The difficulty with this site is that it asks for two kinds of chemistry at once. One edge is polar and charged, with Lys32, Glu33 and Thr34 on one side and Asp121, His122 and Ser123 on the other. Between and beside them lie greasy surfaces: Leu55, Pro106, the strand Val116-Val117-Ser118-Ile119, and Leu124. A binder has to satisfy the charges without burying polar groups against the grease.

The target is the acetylacetone-cleaving enzyme from Sphingomonadaceae, and the binder is a nanobody. Structures and binding effects alike are computed, by modelling each interface and scoring it; nothing here is measured. Numbering runs sequentially along each chain, so it won't match the usual antibody schemes.

Target: MEIVPELLTTPADIGWSNLVEGIDFKLFFASKETGRWTVLLRCQPGSFFPRHRHLGAGEYYVVKGKMEYRMGVALEGTYGYEPLDVIHEHTAFPEYTELYFTNHGPVVFLDDENNVVSILDHSLLTELSNG

Starting nanobody, the first parent: EVQLVESGGGLVQAGGSLRLFCAASGFTVSSYYMAWLRQAPGKRREWVALIDPDGRTYYADSVKDRFTISRDNAKNTVSLQMNSLKPEDTAIYFCARIDHLDEALWGQGTQVTVSS

The two are predicted to dock like this:
Amino acid sequence: MEIVPELLTTPADIGWSNLVEGIDFKLFFASKETGRWTVLLRCQPGSFFPRHRHLGAGEYYVVKGKMEYRMGVALEGTYGYEPLDVIHEHTAFPEYTELYFTNHGPVVFLDDENNVVSILDHSLLTELSNG
Amino acid sequence: EVQLVESGGGLVQAGGSLRLFCAASGFTVSSYYMAWLRQAPGKRREWVALIDPDGRTYYADSVKDRFTISRDNAKNTVSLQMNSLKPEDTAIYFCARIDHLDEALWGQGTQVTVSS
Repeated sequence: MEIVPELLTTPADIGWSNLVEGIDFKLFFASKETGRWTVLLRCQPGSFFPRHRHLGAGEYYVVKGKMEYRMGVALEGTYGYEPLDVIHEHTAFPEYTELYFTNHGPVVFLDDENNVVSILDHSLLTELSNG
Repeated sequence: EVQLVESGGGLVQAGGSLRLFCAASGFTVSSYYMAWLRQAPGKRREWVALIDPDGRTYYADSVKDRFTISRDNAKNTVSLQMNSLKPEDTAIYFCARIDHLDEALWGQGTQVTVSS
């Protein structure tokens, strides 16, 4: 088992990488051994995550802006917990939003028939941040 | 060409066990997320189990502790051990290769029928 060392990370030293249209990220932490990952998301007005399922619990904190999803509207300063195996139909960012987000497993994107379309995990984020 | 072929389905009594196999050709199973999904009559397809390239496994709550996904890298296969089967497990079971942002590859499925 590879032990992840203690970290002190300066966000200004981390560049933005593109995840999808309108959503960029800074990768703070990714563990191959546990599948856990932590990002700061930067979401442009009108951007969104389509239908998806969490295979590990997620936690977020809205640093700036707001996030709209099935639980309602998460304004600046809101903490949220997303339990294992929850499906969100649509997660939208109607204005510029920065979101601290940590996940304890992959996020699986689904089509309307529940077919798996794609997977967001620690390895994809690592790959995208290294270029 | 890339293909997934499922096998091992059949009729089994409630409480019984069954093992499904997925043979992959044209790619290496350990390089991808590999998954089992199922579709019962009149229902949407649902996720059952998934194994990532590092061997970490994930299960839907409805099958947790009863089903086990595993892979054999030497034979380039993925399997699903299904124990304590219930009638609600009756479905066509599909093997899938999932890439991060690319379209998933599916097999044709194998029928599992659990009689009460």

### Ile98 to Val, Asp99 to Gly

Both substitutions sit in CDR3. In the parent, Ile98 rests against the target's Val116 and Ile119, while Asp99 only grazes Val117, Ser118 and Ile119. Predicted affinity is essentially unchanged, so the parent stays. Val98 keeps both contacts and adds Ser118, and Gly99 forms a backbone-to-backbone hydrogen bond with Ile119. Valine is only slightly smaller than isoleucine and just as greasy, which probably explains why so little is lost.

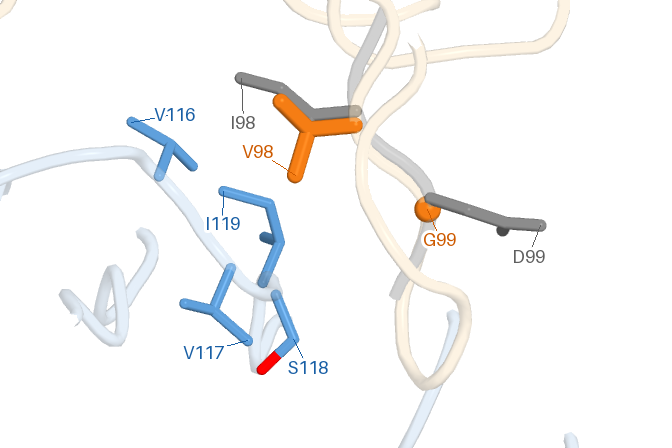
Ile98 to Val and Asp99 to Gly beside target residues Val116, Val117, Ser118 and Ile119, with the old side chains in gray, the new ones in orange and the target in blue. Dashes in these pictures mark polar contacts in a single prediction; the text follows the consensus of the predictions, so the two can differ.

### Asp102 to Gly

Asp102, late in CDR3, has only a glancing contact with the target's Val117. The variant scores level with the parent in silico, and the substitution is not kept. Gly102 gains a backbone-to-backbone hydrogen bond with Val117, and the binder's Leu50 now touches Leu55, but His100 loses its hydrogen bond to Ser123. These gains and losses may simply offset each other.

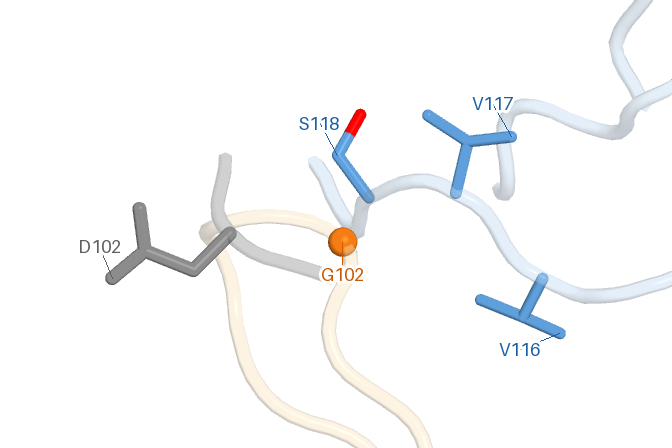
Asp102 to Gly beside target residues Val116, Val117 and Ser118.

### Asp54 to Gly, Tyr58 to Phe

Both positions are in CDR2. Asp54 makes a salt bridge with the target's Lys32, and Tyr58 lies against Leu55 and Pro106. This variant underperforms the parent in silico and is dropped. The model doesn't place it reliably, so its new contacts can't be described. Glycine has no side chain to pair with Lys32, a plausible cost, but the two substitutions are not separated here.

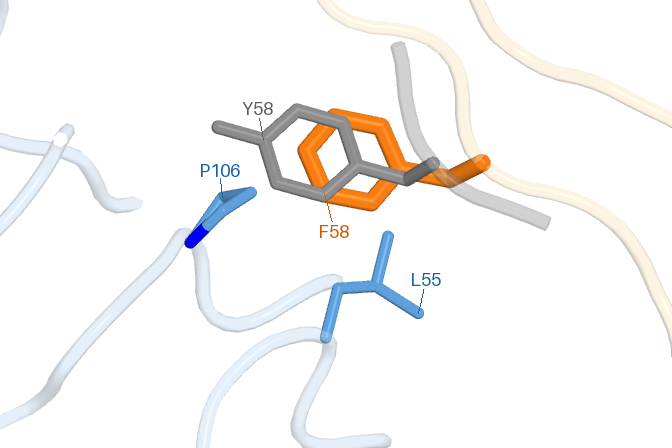
Tyr58 to Phe beside target residues Leu55 and Pro106.

### Tyr58 to His, Ile98 to Gln

Here Tyr58 again starts against the target's Leu55 and Pro106, and Ile98 against Val116 and Ile119. Predicted affinity holds steady, and the parent is retained. His58 keeps both contacts and its side chain hydrogen-bonds to the backbone of Leu55; Gln98 also keeps its two neighbors. Elsewhere, Asp61 moves against Asp85 while Arg44 leaves Glu113. With the main contacts preserved, a flat result is unsurprising.

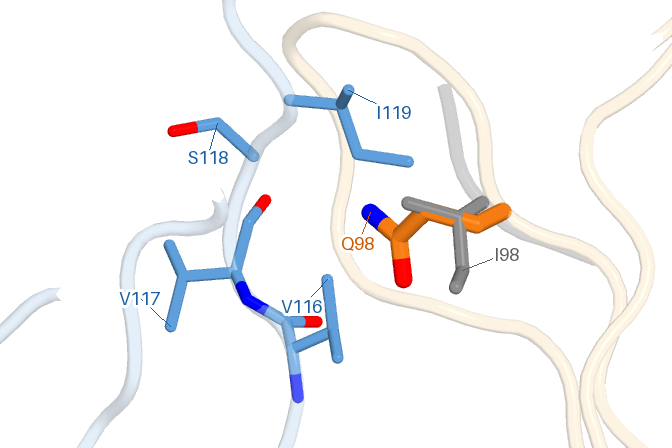
Ile98 to Gln beside target residues Val116, Val117, Ser118 and Ile119.

### Leu50 to Lys, Arg56 to His

In the parent, Leu50 lightly touches the target's Leu55 and Ile119. Arg56 uses its side chain to hydrogen-bond to the backbone of Lys32 and Glu33, and it also rests on Thr34. The paired substitutions are predicted to weaken binding, and neither is carried forward. No dependable pose emerges. A charged lysine beside two greasy residues is a likely problem, though the histidine could contribute too.

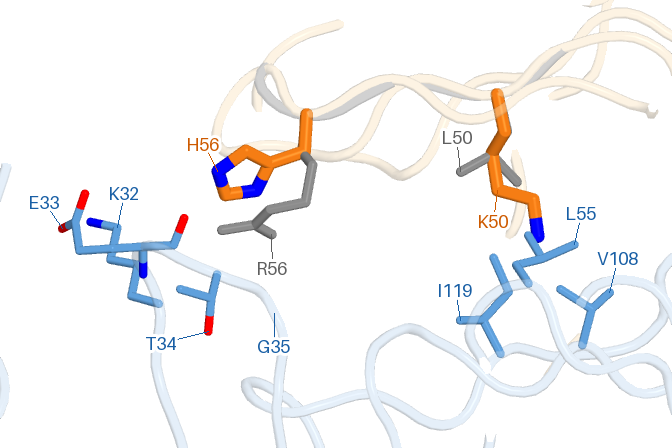
Arg56 to His and Leu50 to Lys, with the variant laid onto the earlier design's pose, beside target residues Lys32, Glu33, Thr34, Gly35, Leu55, Val108 and Ile119.

### Tyr33 to Phe, Arg56 to Ile

Tyr33, in CDR1, contacts the target's Ile119 and Asp121 and hydrogen-bonds to Asp121. Arg56 has the Lys32, Glu33 and Thr34 contacts just described. Predicted affinity increases, and both substitutions enter the new parent. Phe33 keeps its two neighbors without the hydrogen bond, and Ile56 lies against Lys32, Glu33 and Thr34. The salt bridge between Asp54 and Lys32 is no longer seen, and Tyr58 trades Leu55 for Gly105. Perhaps nonpolar contact makes up for the lost polar bonds, but the pair doesn't show which substitution matters.

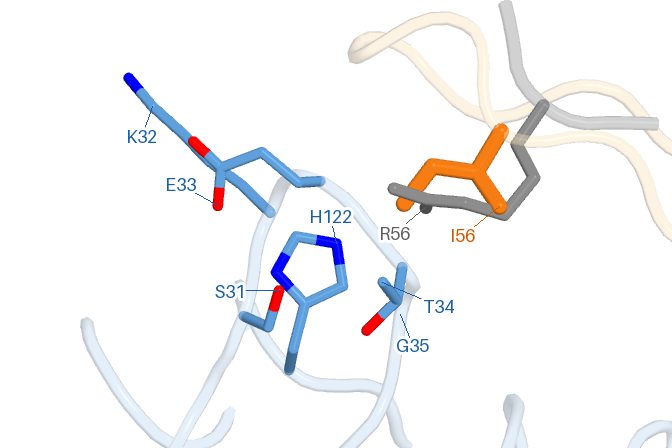
Arg56 to Ile beside target residues Ser31, Lys32, Glu33, Thr34, Gly35 and His122.

### Tyr59 to Arg, Leu101 to Gln

Tyr59, at the end of CDR2, brushes the target's Leu84 and Asp85; Leu101, in CDR3, brushes Val117 and Ser118. This variant outperforms the parent in silico, so Arg59 and Gln101 are both carried forward. Yet Arg59 only grazes Leu84, and Gln101 touches the same two residues as lightly as leucine did. The contacts don't explain the gain.

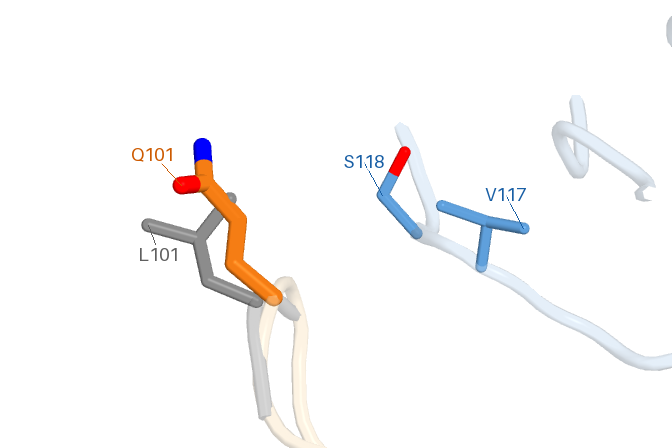
Leu101 to Gln beside target residues Val117 and Ser118.

### Phe33 to Tyr

This substitution reverses one earlier change on its own. Phe33 sits against the target's Ile119 and Asp121. Restoring tyrosine is predicted to weaken binding, so phenylalanine stays. Tyr33 keeps both neighbors and regains the hydrogen bond to Asp121, but His100 loses its backbone-to-backbone bond with Ile119 and its hydrogen bond to Ser123. The extra hydroxyl seems to cost more nearby than it earns.

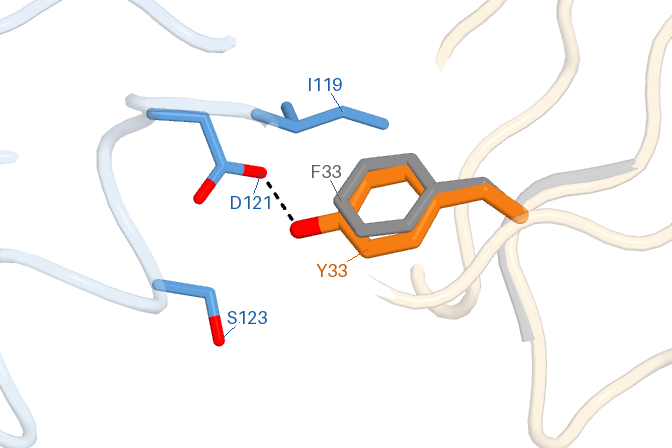
Phe33 to Tyr beside target residues Ile119, Asp121 and Ser123.

### Asp52 to Leu

Asp52, in CDR2, hydrogen-bonds to the target's His122 but also sits near Asp121, a like charge. Predicted affinity decreases sharply, and the parent is unchanged. The variant has no trustworthy pose. Leucine's side chain cannot hydrogen-bond to His122, which is a reasonable explanation for at least part of the loss.

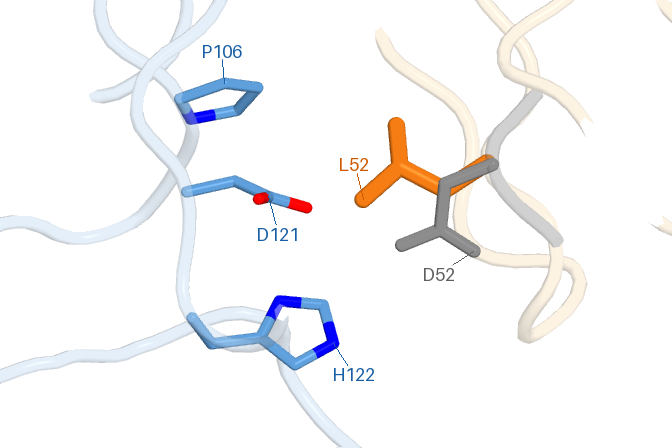
Asp52 to Leu beside target residues Pro106, Asp121 and His122.

### Leu50 to Gln

Leu50 has only light contact with the target's Leu55 and Ile119. Even so, glutamine is predicted to weaken binding severely, and leucine remains. The model again gives no placement worth interpreting. The likely reason is polarity: an amide is poorly matched to these two greasy neighbors.

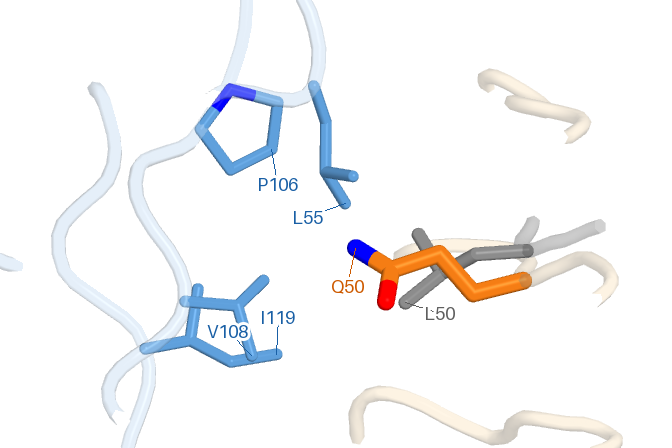
Leu50 to Gln beside target residues Leu55, Pro106, Val108 and Ile119.

### Asp102 to Gly, in the newer parent

The same substitution was neutral in the starting design. In the current parent, Asp102 has no steady contact with the target. Now the variant far outperforms its parent in silico, and Gly102 is carried forward. Glycine lightly touches Val116, Val117 and Ser118, while Ile98 gives up Ile119. Removing a charge beside a mostly greasy strand may help, but the earlier neutral result says the benefit depends on the other changes now present.

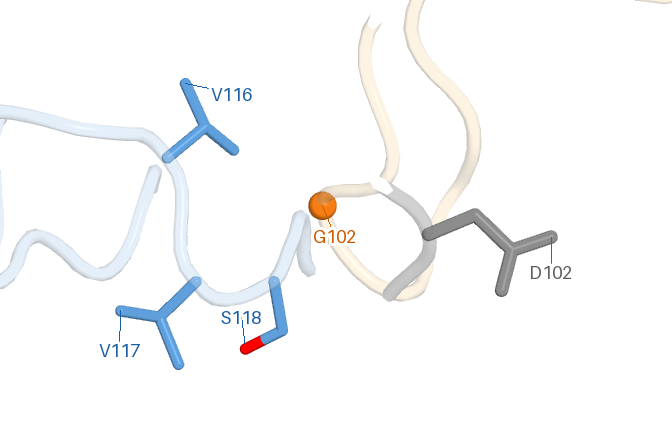
Asp102 to Gly, with the old binder laid onto the new pose, beside target residues Val116, Val117 and Ser118.

### His100 to Asn

His100 is the busiest residue in CDR3. It shares a backbone-to-backbone hydrogen bond with the target's Ile119, lies against Ile119, Asp121 and Leu124, and hydrogen-bonds to Asp121 and Ser123. Asparagine brings a large predicted loss of affinity, and histidine stays. The new pose is too uncertain to read. Asparagine is smaller and has no aromatic ring, so it probably can't cover the same surface.

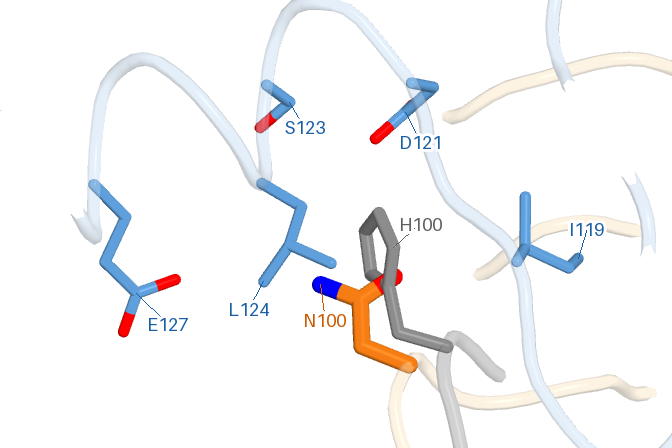
His100 to Asn beside target residues Ile119, Asp121, Ser123, Leu124 and Glu127.

### Leu50 to Pro, Arg59 to Lys

Leu50 lightly touches the target's Leu55, and Arg59 grazes Leu84. Together these substitutions make the variant fall far behind the parent in silico, and both are discarded. Pro50 and Lys59 keep the same faint contacts. Phe33 swaps Asp121 for Pro106, Tyr58 reaches Gly35, and Ile98 regains Ile119. None of this accounts for so large a drop, and the pair can't be untangled.

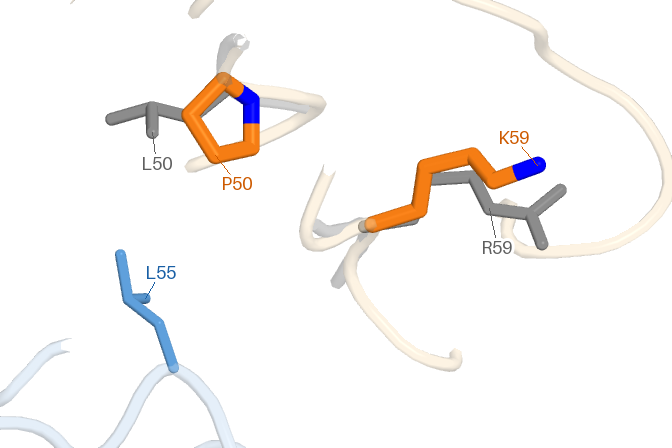
Leu50 to Pro and Arg59 to Lys beside target residue Leu55.

### Phe33 to Tyr, Asp54 to Asn

Phe33 contacts the target's Ile119 and Asp121; Asp54 contacts Lys32 and hydrogen-bonds to His122. Predicted affinity drops steeply, and the parent stands. Tyr33 gains its bond to Asp121, but Asn54 only skims Lys32 and His122, and His100 loses its hydrogen bonds to Ile119, Asp121 and Ser123. Asp52 does pick up a bond to His122. Asparagine lacks the negative charge that suits Lys32, a probable part of the cost alongside the tyrosine.

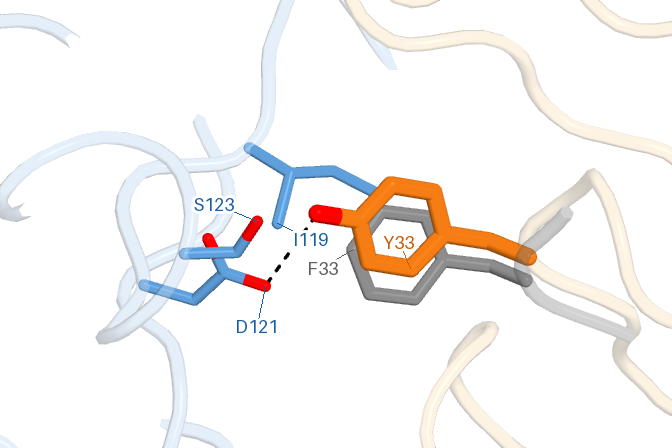
Phe33 to Tyr beside target residues Ile119, Asp121 and Ser123.

### Phe33 to Met, Asp99 to Gln

Phe33 starts from the same two contacts, and Asp99 barely meets the target's Ile119. The variant underperforms in silico, so neither substitution is kept. Met33 holds Ile119 but loses Asp121, while Gln99 is as peripheral as the aspartate. Methionine is greasy but not aromatic, which may be why it covers less here; the contribution of Gln99 is unknown.

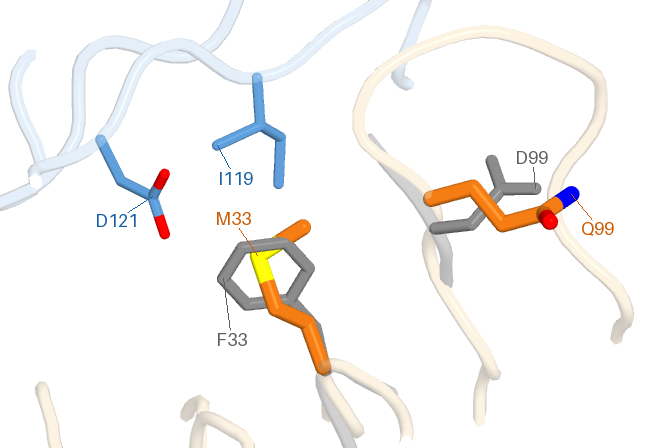
Phe33 to Met and Asp99 to Gln beside target residues Ile119 and Asp121.

### Asp52 to Leu, Gly102 to Phe

In this parent Asp52 is simply close to the target's Asp121, and Gly102 lightly touches Val116, Val117 and Ser118. The combination is predicted to weaken binding drastically and goes no further. No firm pose is available. Leu52 was already costly alone in an earlier parent; a bulky phenylalanine where glycine fits may add to the harm, but that isn't isolated.

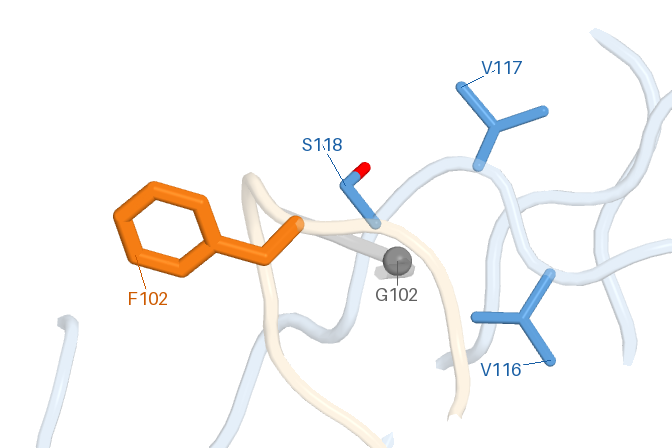
Gly102 to Phe, with the variant laid onto the earlier design's pose, beside target residues Val116, Val117 and Ser118.

### Asp52 to Thr, Ile56 to Met

Asp52 again sits near the target's Asp121, and Ile56 covers Lys32, Glu33 and Thr34. Predicted affinity falls by a wide margin, and the parent is kept. Thr52 just reaches Asp121. Met56 keeps Thr34 and adds Gly35 and His122, but leaves Lys32 and Glu33; Asp61 also loses Leu84. Easing a like-charge approach might be expected to help, so the contacts don't fully explain the result.

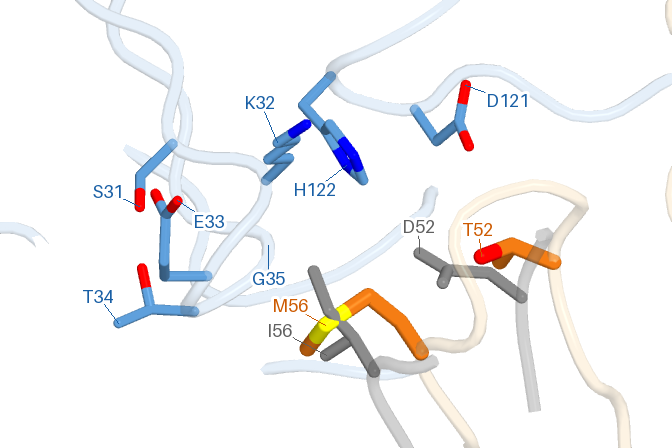
Ile56 to Met and Asp52 to Thr beside target residues Ser31, Lys32, Glu33, Thr34, Gly35, Asp121 and His122.

### The best design

The overall best is the parent carrying Phe33, Ile56, Arg59, Gln101 and Gly102. Its predicted affinity is far above that of the starting nanobody, and its modelled interface is confident.

Final nanobody: EVQLVESGGGLVQAGGSLRLFCAASGFTVSSYFMAWLRQAPGKRREWVALIDPDGITYRADSVKDRFTISRDNAKNTVSLQMNSLKPEDTAIYFCARIDHQGEALWGQGTQVTVSS

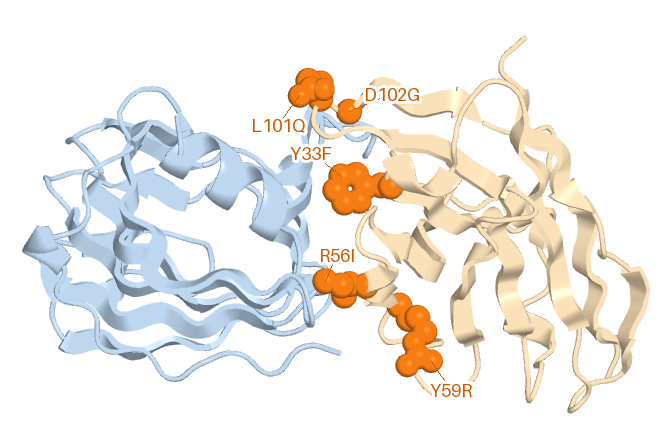
The whole final complex, with the target in pale blue, the binder in pale orange and the side chains that differ from the start as orange spheres.

### What this target wants from a binder

The predictions favor a binder that meets the target's Ile119 and Asp121 with an aromatic, hydroxyl-free side chain at position 33. Phenylalanine beats tyrosine there in a direct test, and methionine does worse in a pair. His100 is the central anchor, spanning Ile119, Asp121, Ser123 and Leu124, and asparagine is no substitute.

In CDR2, keep Asp52: leucine alone is costly, even though the aspartate sits near Asp121. Asp54 appears useful for Lys32 and His122, but its replacements were only tried in pairs. Leucine suits position 50; glutamine fails alone, and lysine and proline fare badly in combinations. Isoleucine at 56 looks favorable against Lys32, Glu33 and Thr34, again without a test of its own.

Position 102 favors glycine beside Val116, Val117 and Ser118, but only in the later background. Positions 58 and 98 tolerate some change, as His58 with Gln98 costs nothing. Arg59 and Gln101 came in together for reasons the contacts don't reveal. Above all, avoid polar groups against Leu55, and be wary of a new hydrogen bond that disturbs His100.